The target was Elongin-A, with the sequence: MYVEKRSRNIADKSETRKTPSLVDLCVRTVIDNVRYLGDVGETDSHLLERILPHCTVDQLLHVETSTKGRDLSSVTDKLWKNFYELQFGRESMKIVIERMKLKKVSFRWRQLYEAKLKDVQEAENKAIDRLKQLYKKEDARMFLVL

The starting minibinder had the sequence: MILKIIKKRIKELEIIYIQWFLRLDEFDERKKETKNGKMSEDEKKEIEKEYKKFIKKMYKIGKLLKKLQKLYKKEEQ

Modelled complex:
């Protein structure tokens, strides 16, 4: 009864909104067009919570950098945490969480994502440079394509 | 503009600081190899030396970052 009522109430709320409100239609349109989002400084946080999860990493970064004068991290920090886990793995994320706790520091997950990505890119570049030294007379461009 | 230059440098230093923070995993992994592997006393001493140098660099970057953040606030006023 409670489980059915709760599930049916959620579905009933969706059904009582069979005629979507103007806001719901606008939100759906924005979600379908997230690739064009820029400055969202005048958009309520509860709407951003519905819209921004549909962004890619690059789109979310663009929204945050395009939005001047407003800190979006209350909405976006969890999204960046999910992107970190997706890109670098759950174990890497758990280690970072534990280390922040042990060292009593707190970083935004966007900063953690950007720093980890830069670190991985630098390691890859160093590995490529070492391989170029080994194949000094060969076409380095062919090596980079692989 | 001075404020723009200071802000850019702050962002650069924040990323570098976090990169060093994330690299602490390297020392954890090398410590595990010390327990499991055939590592000489000279190799163990080299790992400890690198760790101390690493922490010293993080401390220096952190101090510079604090100085730049204070400077940014003063120039913003």
């Amino acid at each position: 009864m409670y489980v059915e009522k709760r599930s049916r109430n959620i579905a009933d709320k969706s059904e009582t909104r069979k005629t979507p409100s103007l806001v719901d239609l606008c939100v759906r349109t924005v979600i379908d067009n997230v690739r064009y989002l820029g400055d969202v400084g005048e958009t309520d946080s509860h709407l951003l919570e519905r819209i921004l999860p549909h962004c890619t990493v690059d789109q979310l970064l663009h929204v945050e950098t395009s939005t001047k004068g407003r800190d979006l991290s209350s909405v976006t920090d969890k999204l960046w945490k999910n992107f970190y886990e997706l890109q670098f793995g759950r174990e890497s994320m758990k280690i970072v969480i534990e280390r922040m706790k042990l060292k009593k520091v707190s970083f935004r997950w966007r900063q953690l994502y950007e720093a980890k990505l830069k670190d991985v890119q630098e390691a890859e570049n160093k590995a490529i440079d070492r391989l170029k030294q080994l194949y000094k007379k060969e076409d380095a461009r062919m090596f980079l394509v692989l | 503009m001075i404020l723009k230059i200071i802000k850019k440098r702050i962002k650069e230093l924040e990323i570098i600081y976090i990169q060093w923070f994330l690299r602490l995993d390297e020392f954890d992994e090398r410590k595990k190899e010390t327990k499991n592997g055939k590592m000489s006393e000279d190799e163990k001493k080299e790992i400890e030396k690198e760790y101390k140098k690493f922490i010293k660099k993080m401390y220096k970057i952190g101090k510079l970052l604090k100085k730049l953040q204070k400077l940014y606030k003063k120039e913003e006023q």

All structures and effects on binding described here were predicted by computation, and none was measured.

## Trial 1: I18N

According to the prediction, the I18N variant bound the target worse than the starting design, which remained the incumbent. Ile18, in the binder's first helix, had nestled among target residues Phe107, Gln111, Leu112 and Ala115. The variant could not be placed reliably on the target. A polar amide was probably a poor substitute for a hydrocarbon side chain in this largely nonpolar patch.

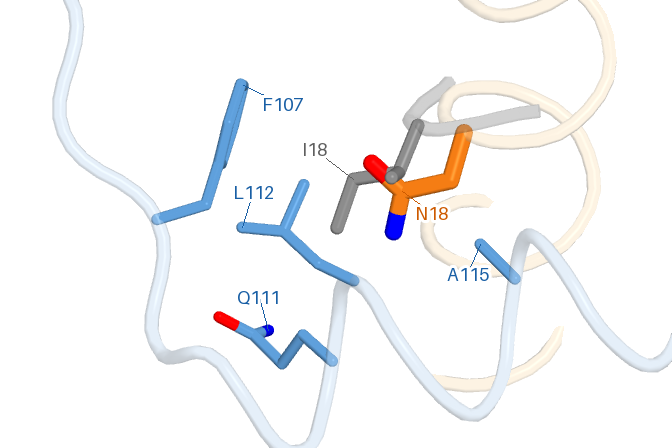
I18N overlaid on the earlier pose, with the old side chain gray, the new one orange, and target Phe107, Gln111, Leu112 and Ala115 blue. Only one of the repeated predictions is pictured each time, with dashes for its possible hydrogen bonds; the text goes by what most predictions agree on, which may be fewer bonds.

## Trial 2: E14Q

The modelled interaction made by the E14Q variant kept about the strength of the incumbent's, and the change was not adopted. Glutamine preserved the hydrogen bond from binder Glu14 to target Gln111, suggesting that this contact did not need a negative charge.

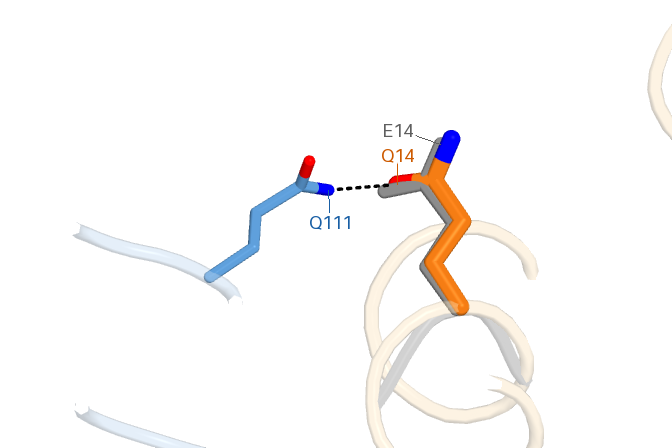
E14Q beside target Gln111.

## Trial 3: F21W

Against the target, the F21W variant was predicted to perform better than the incumbent, and replaced it. Binder Phe21 had rested against target Arg99, Met100, Lys103, Val105 and Phe107. Tryptophan kept these partners except Lys103 and added a backbone hydrogen bond with Arg99. Its larger ring, which carries a hydrogen-bond donor, plausibly suited this site.

Other binder residues adjusted too. Ile15 reached target Glu114, Gln19 traded target Ala115 for packing and a hydrogen bond with Asp119, and Leu22 lost touch with target Val96.

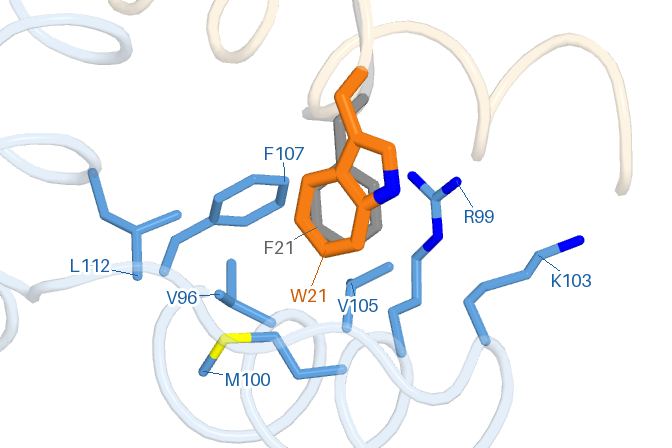
F21W among target Arg99, Met100, Lys103, Val105 and Phe107.

## Trial 4: I15R/W21A/D28Y

Changed by I15R/W21A/D28Y, the binder was expected to bind much less strongly, so the incumbent stayed. No dependable complex emerged. Alanine removed the ring that had covered target Met100, Val105 and Phe107, a likely cause. However, arginine also put a long, charged chain where binder Ile15 had packed, and tyrosine could not reproduce the salt bridge from binder Asp28 to target Lys103.

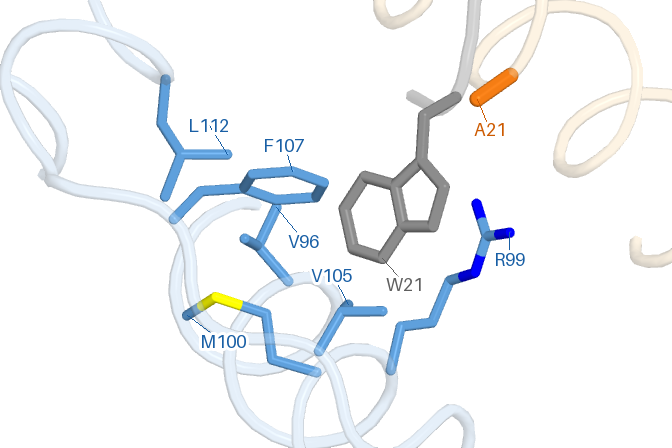
W21A overlaid on the earlier pose, near target Arg99, Met100, Val105 and Phe107.

## Trial 5: D28G

Here D28G was examined. Predicted binding was essentially unaffected, and the change was not kept. Glycine gave up the salt bridge to target Lys103, while binder Asp25 gained one to target Arg99 and binder Leu24 settled against that same arginine. Either the original bridge mattered little or the new contacts compensated.

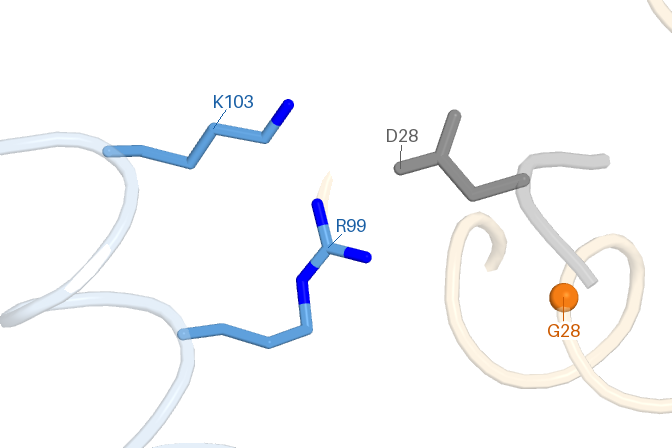
D28G with target Arg99 and Lys103.

## Trial 6: E14Q/I18N/D28E

After E14Q/I18N/D28E, computed binding deteriorated sharply, and the incumbent stood. The bound arrangement was too uncertain to yield contacts. E14Q alone had been neutral and D28E preserved a charge, so suspicion fell mainly on I18N, although this loss was larger than the one in trial 1.

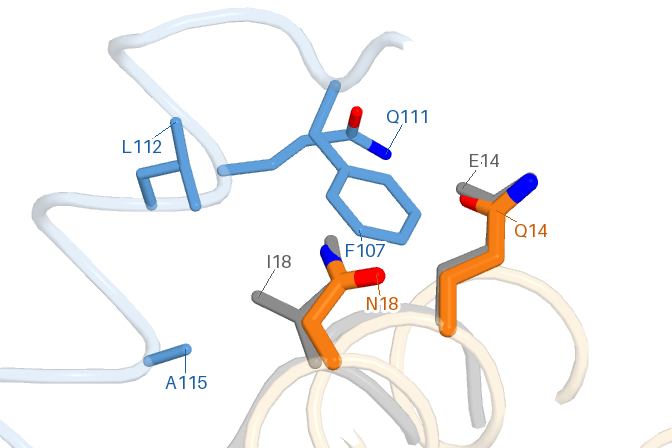
I18N and E14Q overlaid on the earlier pose, with target Phe107, Gln111, Leu112 and Ala115.

## Trial 7: E14Q/I18N/D25P

According to the prediction, the E14Q/I18N/D25P variant bound far worse than the incumbent, and it was dropped. It found no well-defined position on the target. Binder Asp25 had lain against target Arg99, but the effect of proline there could not be separated from the probable cost of losing Ile18 again.

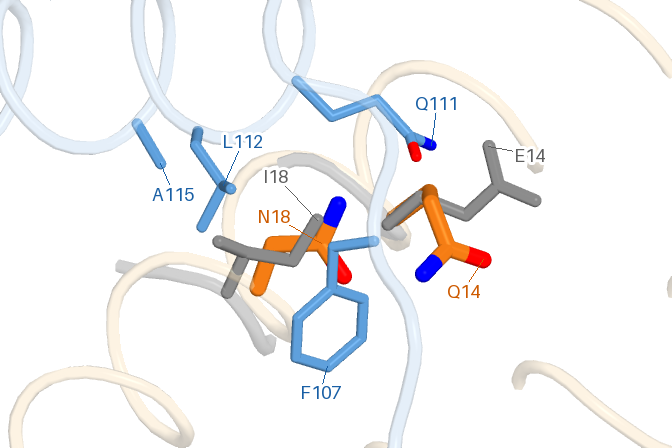
I18N and E14Q superimposed on the earlier pose, facing target Phe107, Gln111, Leu112 and Ala115.

## Trial 8: I18N/Q19K/T34V

The modelled interaction made by the I18N/Q19K/T34V variant lost much strength against the incumbent, which was retained. No trustworthy pose resulted. Binder Gln19 had hydrogen-bonded to target Asp119 and Glu122, whereas binder Thr34 had no regular partner on the target. With I18N present, the result said little about either accompanying change.

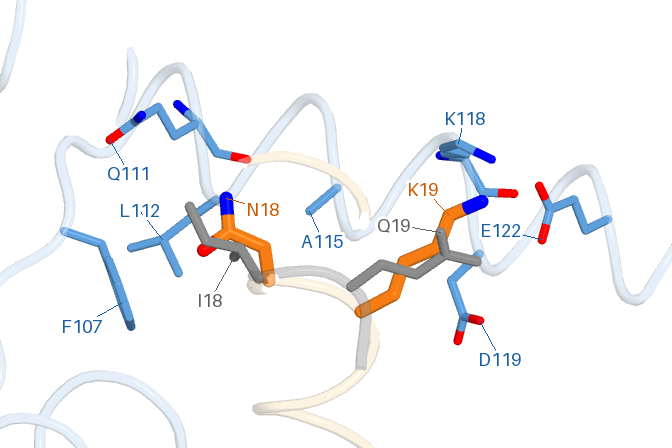
I18N and Q19K overlaid on the earlier pose, with target residues including Phe107, Leu112, Asp119 and Glu122.

## Trial 9: I16L/Y17M/L22S

Against the target, the I16L/Y17M/L22S variant performed far worse than the incumbent in the prediction, and was discarded. Its placement was unresolved. In the binder, Ile16 had only grazed target Lys118, Tyr17 had leaned on target Phe107, and Leu22 had covered target Ala115 and Lys116. Replacing leucine with small, polar serine plausibly removed useful packing, though the lost aromatic ring may also have mattered.

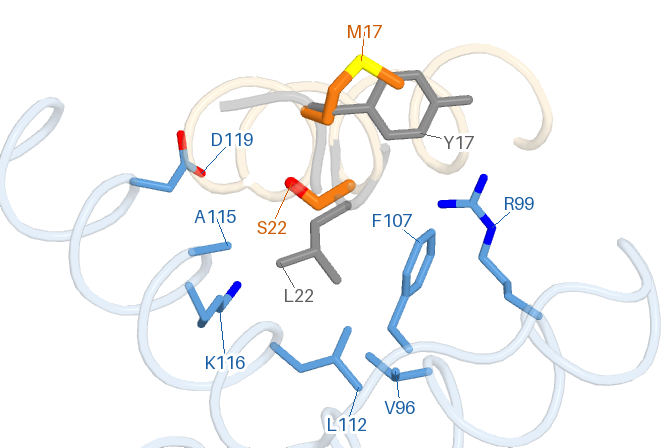
L22S and Y17M overlaid on the earlier pose, with target residues including Phe107, Ala115 and Lys116.

## Trial 10: E14V/D25F

With E14V/D25F, the binder was expected to hold the target much less strongly, and neither change was kept. No clear binding mode appeared. Valine could not supply the side-chain hydrogen bond to target Gln111 that both glutamate and glutamine had made. Phenylalanine meanwhile put a bulky ring beside target Arg99. Either could have been responsible.

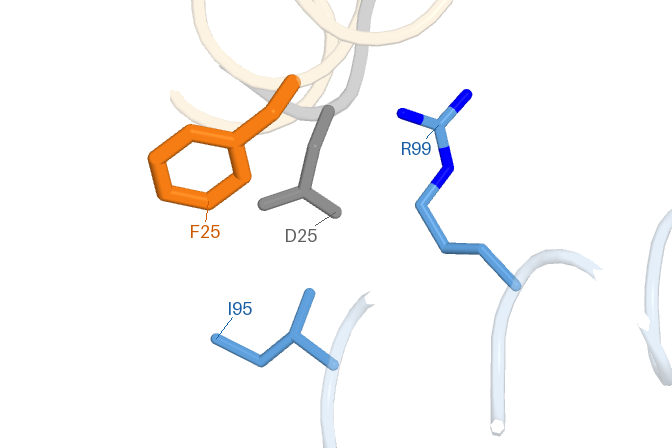
D25F overlaid on the earlier pose, near target Ile95 and Arg99.

## Trial 11: I15H/R23K/D25I

This trial examined I15H/R23K/D25I. Predicted binding was greatly diminished, leaving the incumbent in place. Without a reliable complex, only the old contacts offered clues. Binder Arg23 had formed salt bridges with target Asp119 and Glu122, which lysine's smaller charged group might span less well. Histidine also altered the surface meeting target Gln111, Glu114 and Ala115, and isoleucine removed an acid beside target Arg99.

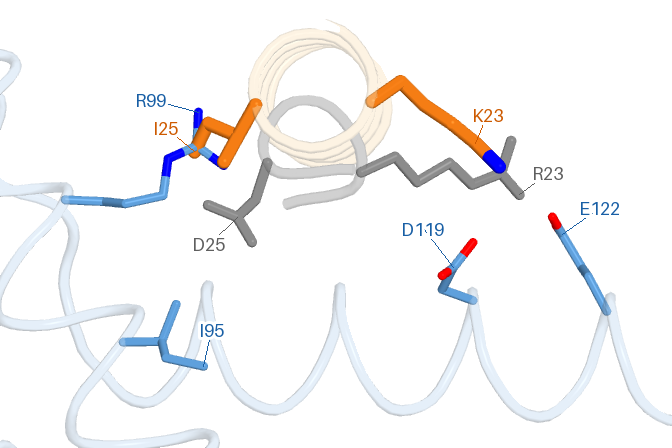
D25I and R23K overlaid on the earlier pose, with target Ile95, Arg99, Asp119 and Glu122.

## Trial 12: D25P/E41K/K63G

After D25P/E41K/K63G, computed binding improved, and all three changes entered the incumbent. Binder Pro25 lay against target Arg99 as aspartate had. Positions 41 and 63, in the binder's second helix, made no lasting contact with the target before or after. Salt bridges from binder Arg23 to target Glu122 and from binder Asp28 to target Lys103 disappeared.

These contacts did not explain the gain. Proline and glycine usually destabilize helices, and no single change could be credited.

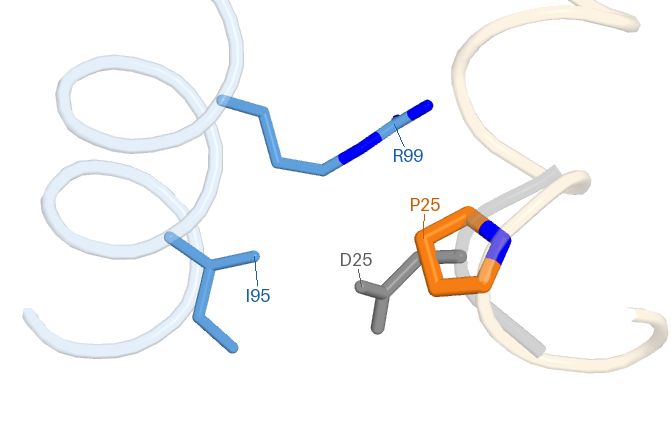
D25P beside target Ile95 and Arg99.

## Trial 13: Q19D/P25E

According to the prediction, the Q19D/P25E variant bound far worse than the incumbent, and it was set aside. Its position on the target was uncertain. Binder Gln19 had hydrogen-bonded to target Asp119 and Glu122. Aspartate, shorter and negatively charged, would probably be repelled by both, although the simultaneous replacement of binder Pro25 may have contributed.

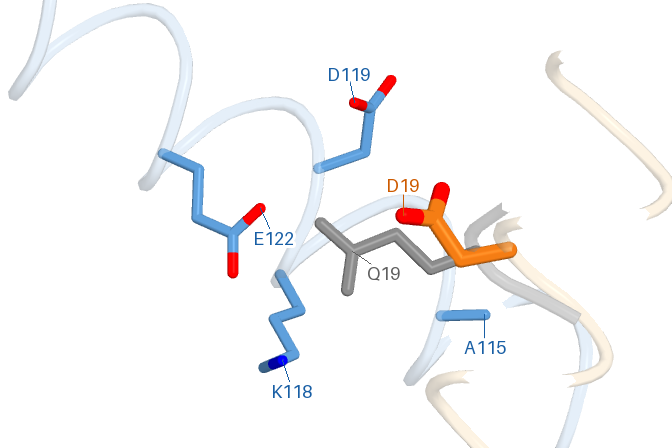
Q19D with target Ala115, Lys118, Asp119 and Glu122.

## Trial 14: R23H

The modelled interaction made by the R23H variant lost strength against the incumbent, so arginine stayed. Its packing and salt bridge with target Asp119 gave way to a hydrogen bond, and binder Trp21 lost its backbone hydrogen bond with target Arg99. New contacts from binder Tyr17 to target Phe107 and from binder Asp28 to target Arg99 apparently did not compensate. Histidine, shorter and mostly neutral, seemed a poorer partner for the acid.

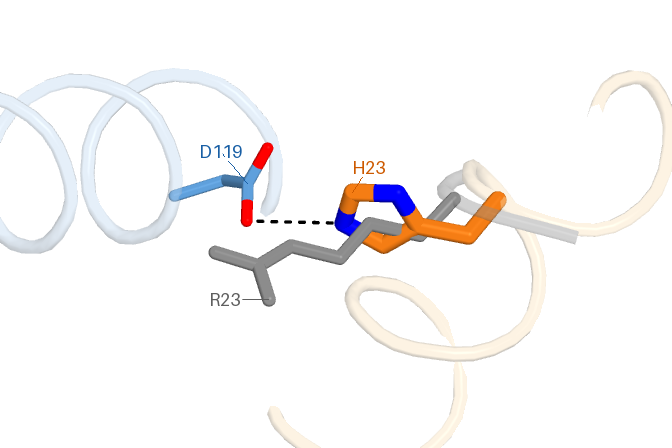
R23H facing target Asp119.

## Trial 15: L22I

Against the target, the L22I variant was predicted to perform worse than the incumbent, and was not kept. Binder Leu22 had touched both Ala115 and Lys116 of the target, but isoleucine reached only Lys116. Because these side chains are isomers that differ in where they branch, the site appeared to select for shape as well as hydrophobicity.

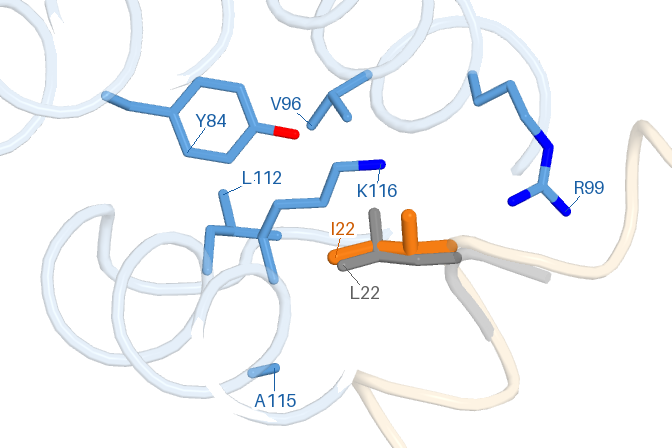
L22I among target residues including Val96, Leu112, Ala115 and Lys116.

## Trial 16: K11D/Q19K/Q69N

Changed by K11D/Q19K/Q69N, the binder was expected to bind more strongly, and it became the incumbent. Binder Lys19 lay along target Lys118, Asp119 and Glu122, replacing glutamine's hydrogen bonds with a salt bridge to Glu122. Binder positions 11 and 69 had no consistent target contact before or after. A positive charge facing the acidic patch was the likeliest explanation, in keeping with trial 13, but it was not isolated. In trial 8, I18N had probably masked any benefit.

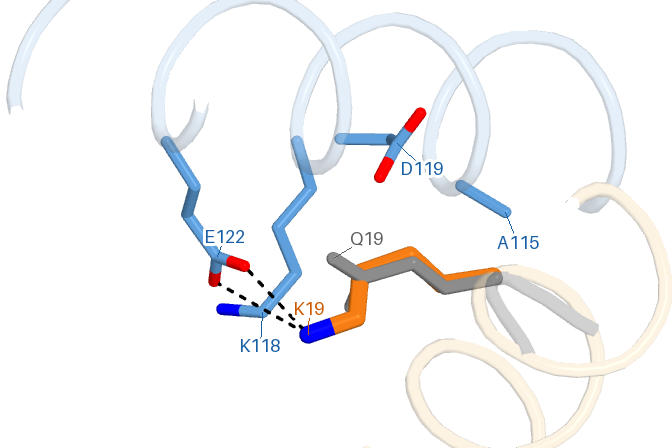
Q19K with target Ala115, Lys118, Asp119 and Glu122.

## Trial 17: I2T/K7A

Here I2T/K7A was examined. Predicted binding was enhanced, and both changes were carried forward. Neither position engaged the target steadily, before or after. However, binder Asp11 now formed a salt bridge with target Arg110 and a hydrogen bond with target Gln111, while approaching the like charge of target Glu114. The benefit may therefore have been indirect, perhaps because binder position 7 lay about one helical turn from Asp11.

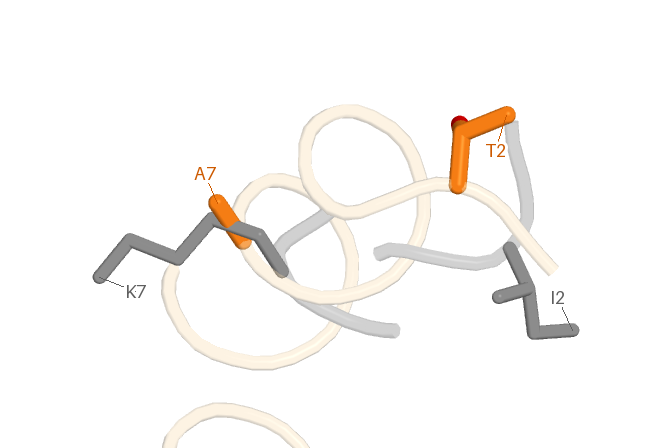
I2T and K7A, with no target residue near enough to be drawn.

## Trial 18: I18G/K44E

After I18G/K44E, computed binding deteriorated greatly, and the incumbent was retained. No credible bound arrangement emerged. Binder Lys44 had not engaged the target, whereas glycine at position 18 removed the whole side chain between target Phe107, Gln111, Leu112 and Ala115. As with asparagine, lost hydrophobic packing was the probable cause.

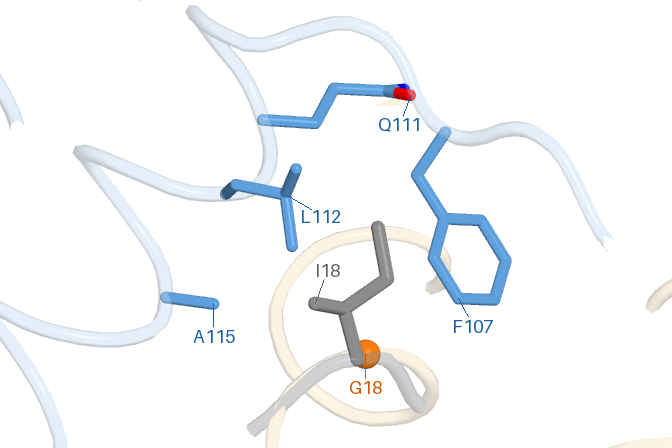
I18G overlaid on the earlier pose, with target Phe107, Gln111, Leu112 and Ala115.

## Trial 19: I15V/W21F/L24E

According to the prediction, the I15V/W21F/L24E variant bound worse than the incumbent, and it was not adopted. Binder Val15 lost isoleucine's contacts with target Gln111, Glu114, Ala115 and Lys118. Binder Phe21 still met target Arg99 and Met100, but lacked the backbone hydrogen bond and no longer reached target Val105 or Phe107.

The pose shifted, and binder Asp11 lost its bonds to target Arg110 and Gln111. In return, binder Glu24 formed salt bridges with target Arg99 and Lys103, binder Asp28 paired with Arg99, and binder Glu14 and Tyr17 met target Phe107. These gains apparently fell short of the losses.

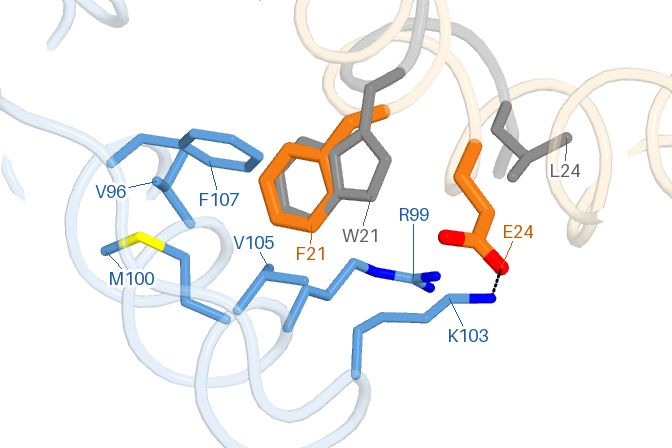
W21F and L24E near target Arg99, Met100, Lys103, Val105 and Phe107.

## The resulting design

The best design came from trial 17 and was predicted to bind far better than the start. It carried I2T/K7A/K11D/Q19K/F21W/D25P/E41K/K63G/Q69N.

Its sequence was: MTLKIIAKRIDELEIIYIKWWLRLPEFDERKKETKNGKMSKDEKKEIEKEYKKFIKKMYKIGGLLKKLNKLYKKEEQ

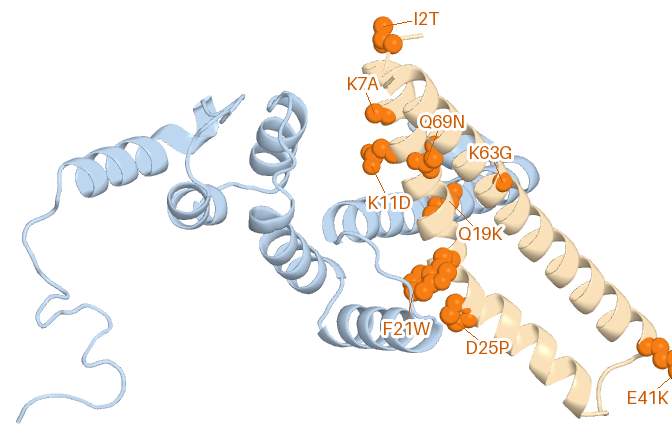
The whole final complex, with the target pale blue, the binder pale orange, and side chains that differ from the start as orange spheres.

## What the target favored

The predictions favored an interface carried by the binder's first helix, with a closely fitted hydrophobic centre. Binder Ile18 filled the patch around target Phe107 and Leu112, binder Trp21 combined broad packing with a backbone hydrogen bond to target Arg99, and binder Leu22 covered target Ala115 and Lys116. Binder Ile15 extended this surface, although it was only ever changed alongside other residues.

Around that centre, the predictions favored complementary polar groups: lysine at binder position 19 and arginine at 23 facing target Glu122 and Asp119, glutamate or glutamine at 14 for target Gln111, and possibly aspartate at 11 for target Arg110. Proline was accommodated at binder position 25 without being shown to help by itself, and the side chain at 28 appeared dispensable.

The clearest things to avoid in the binder were asparagine or glycine at 18, isoleucine at 22, histidine at 23, and the smaller phenylalanine or alanine in place of Trp21. Combined changes also cast doubt on an acid at 19, serine at 22, valine at 14 and bulky hydrophobic residues at 25. Extra salt bridges at the rim did not appear to make up for lost packing at the centre.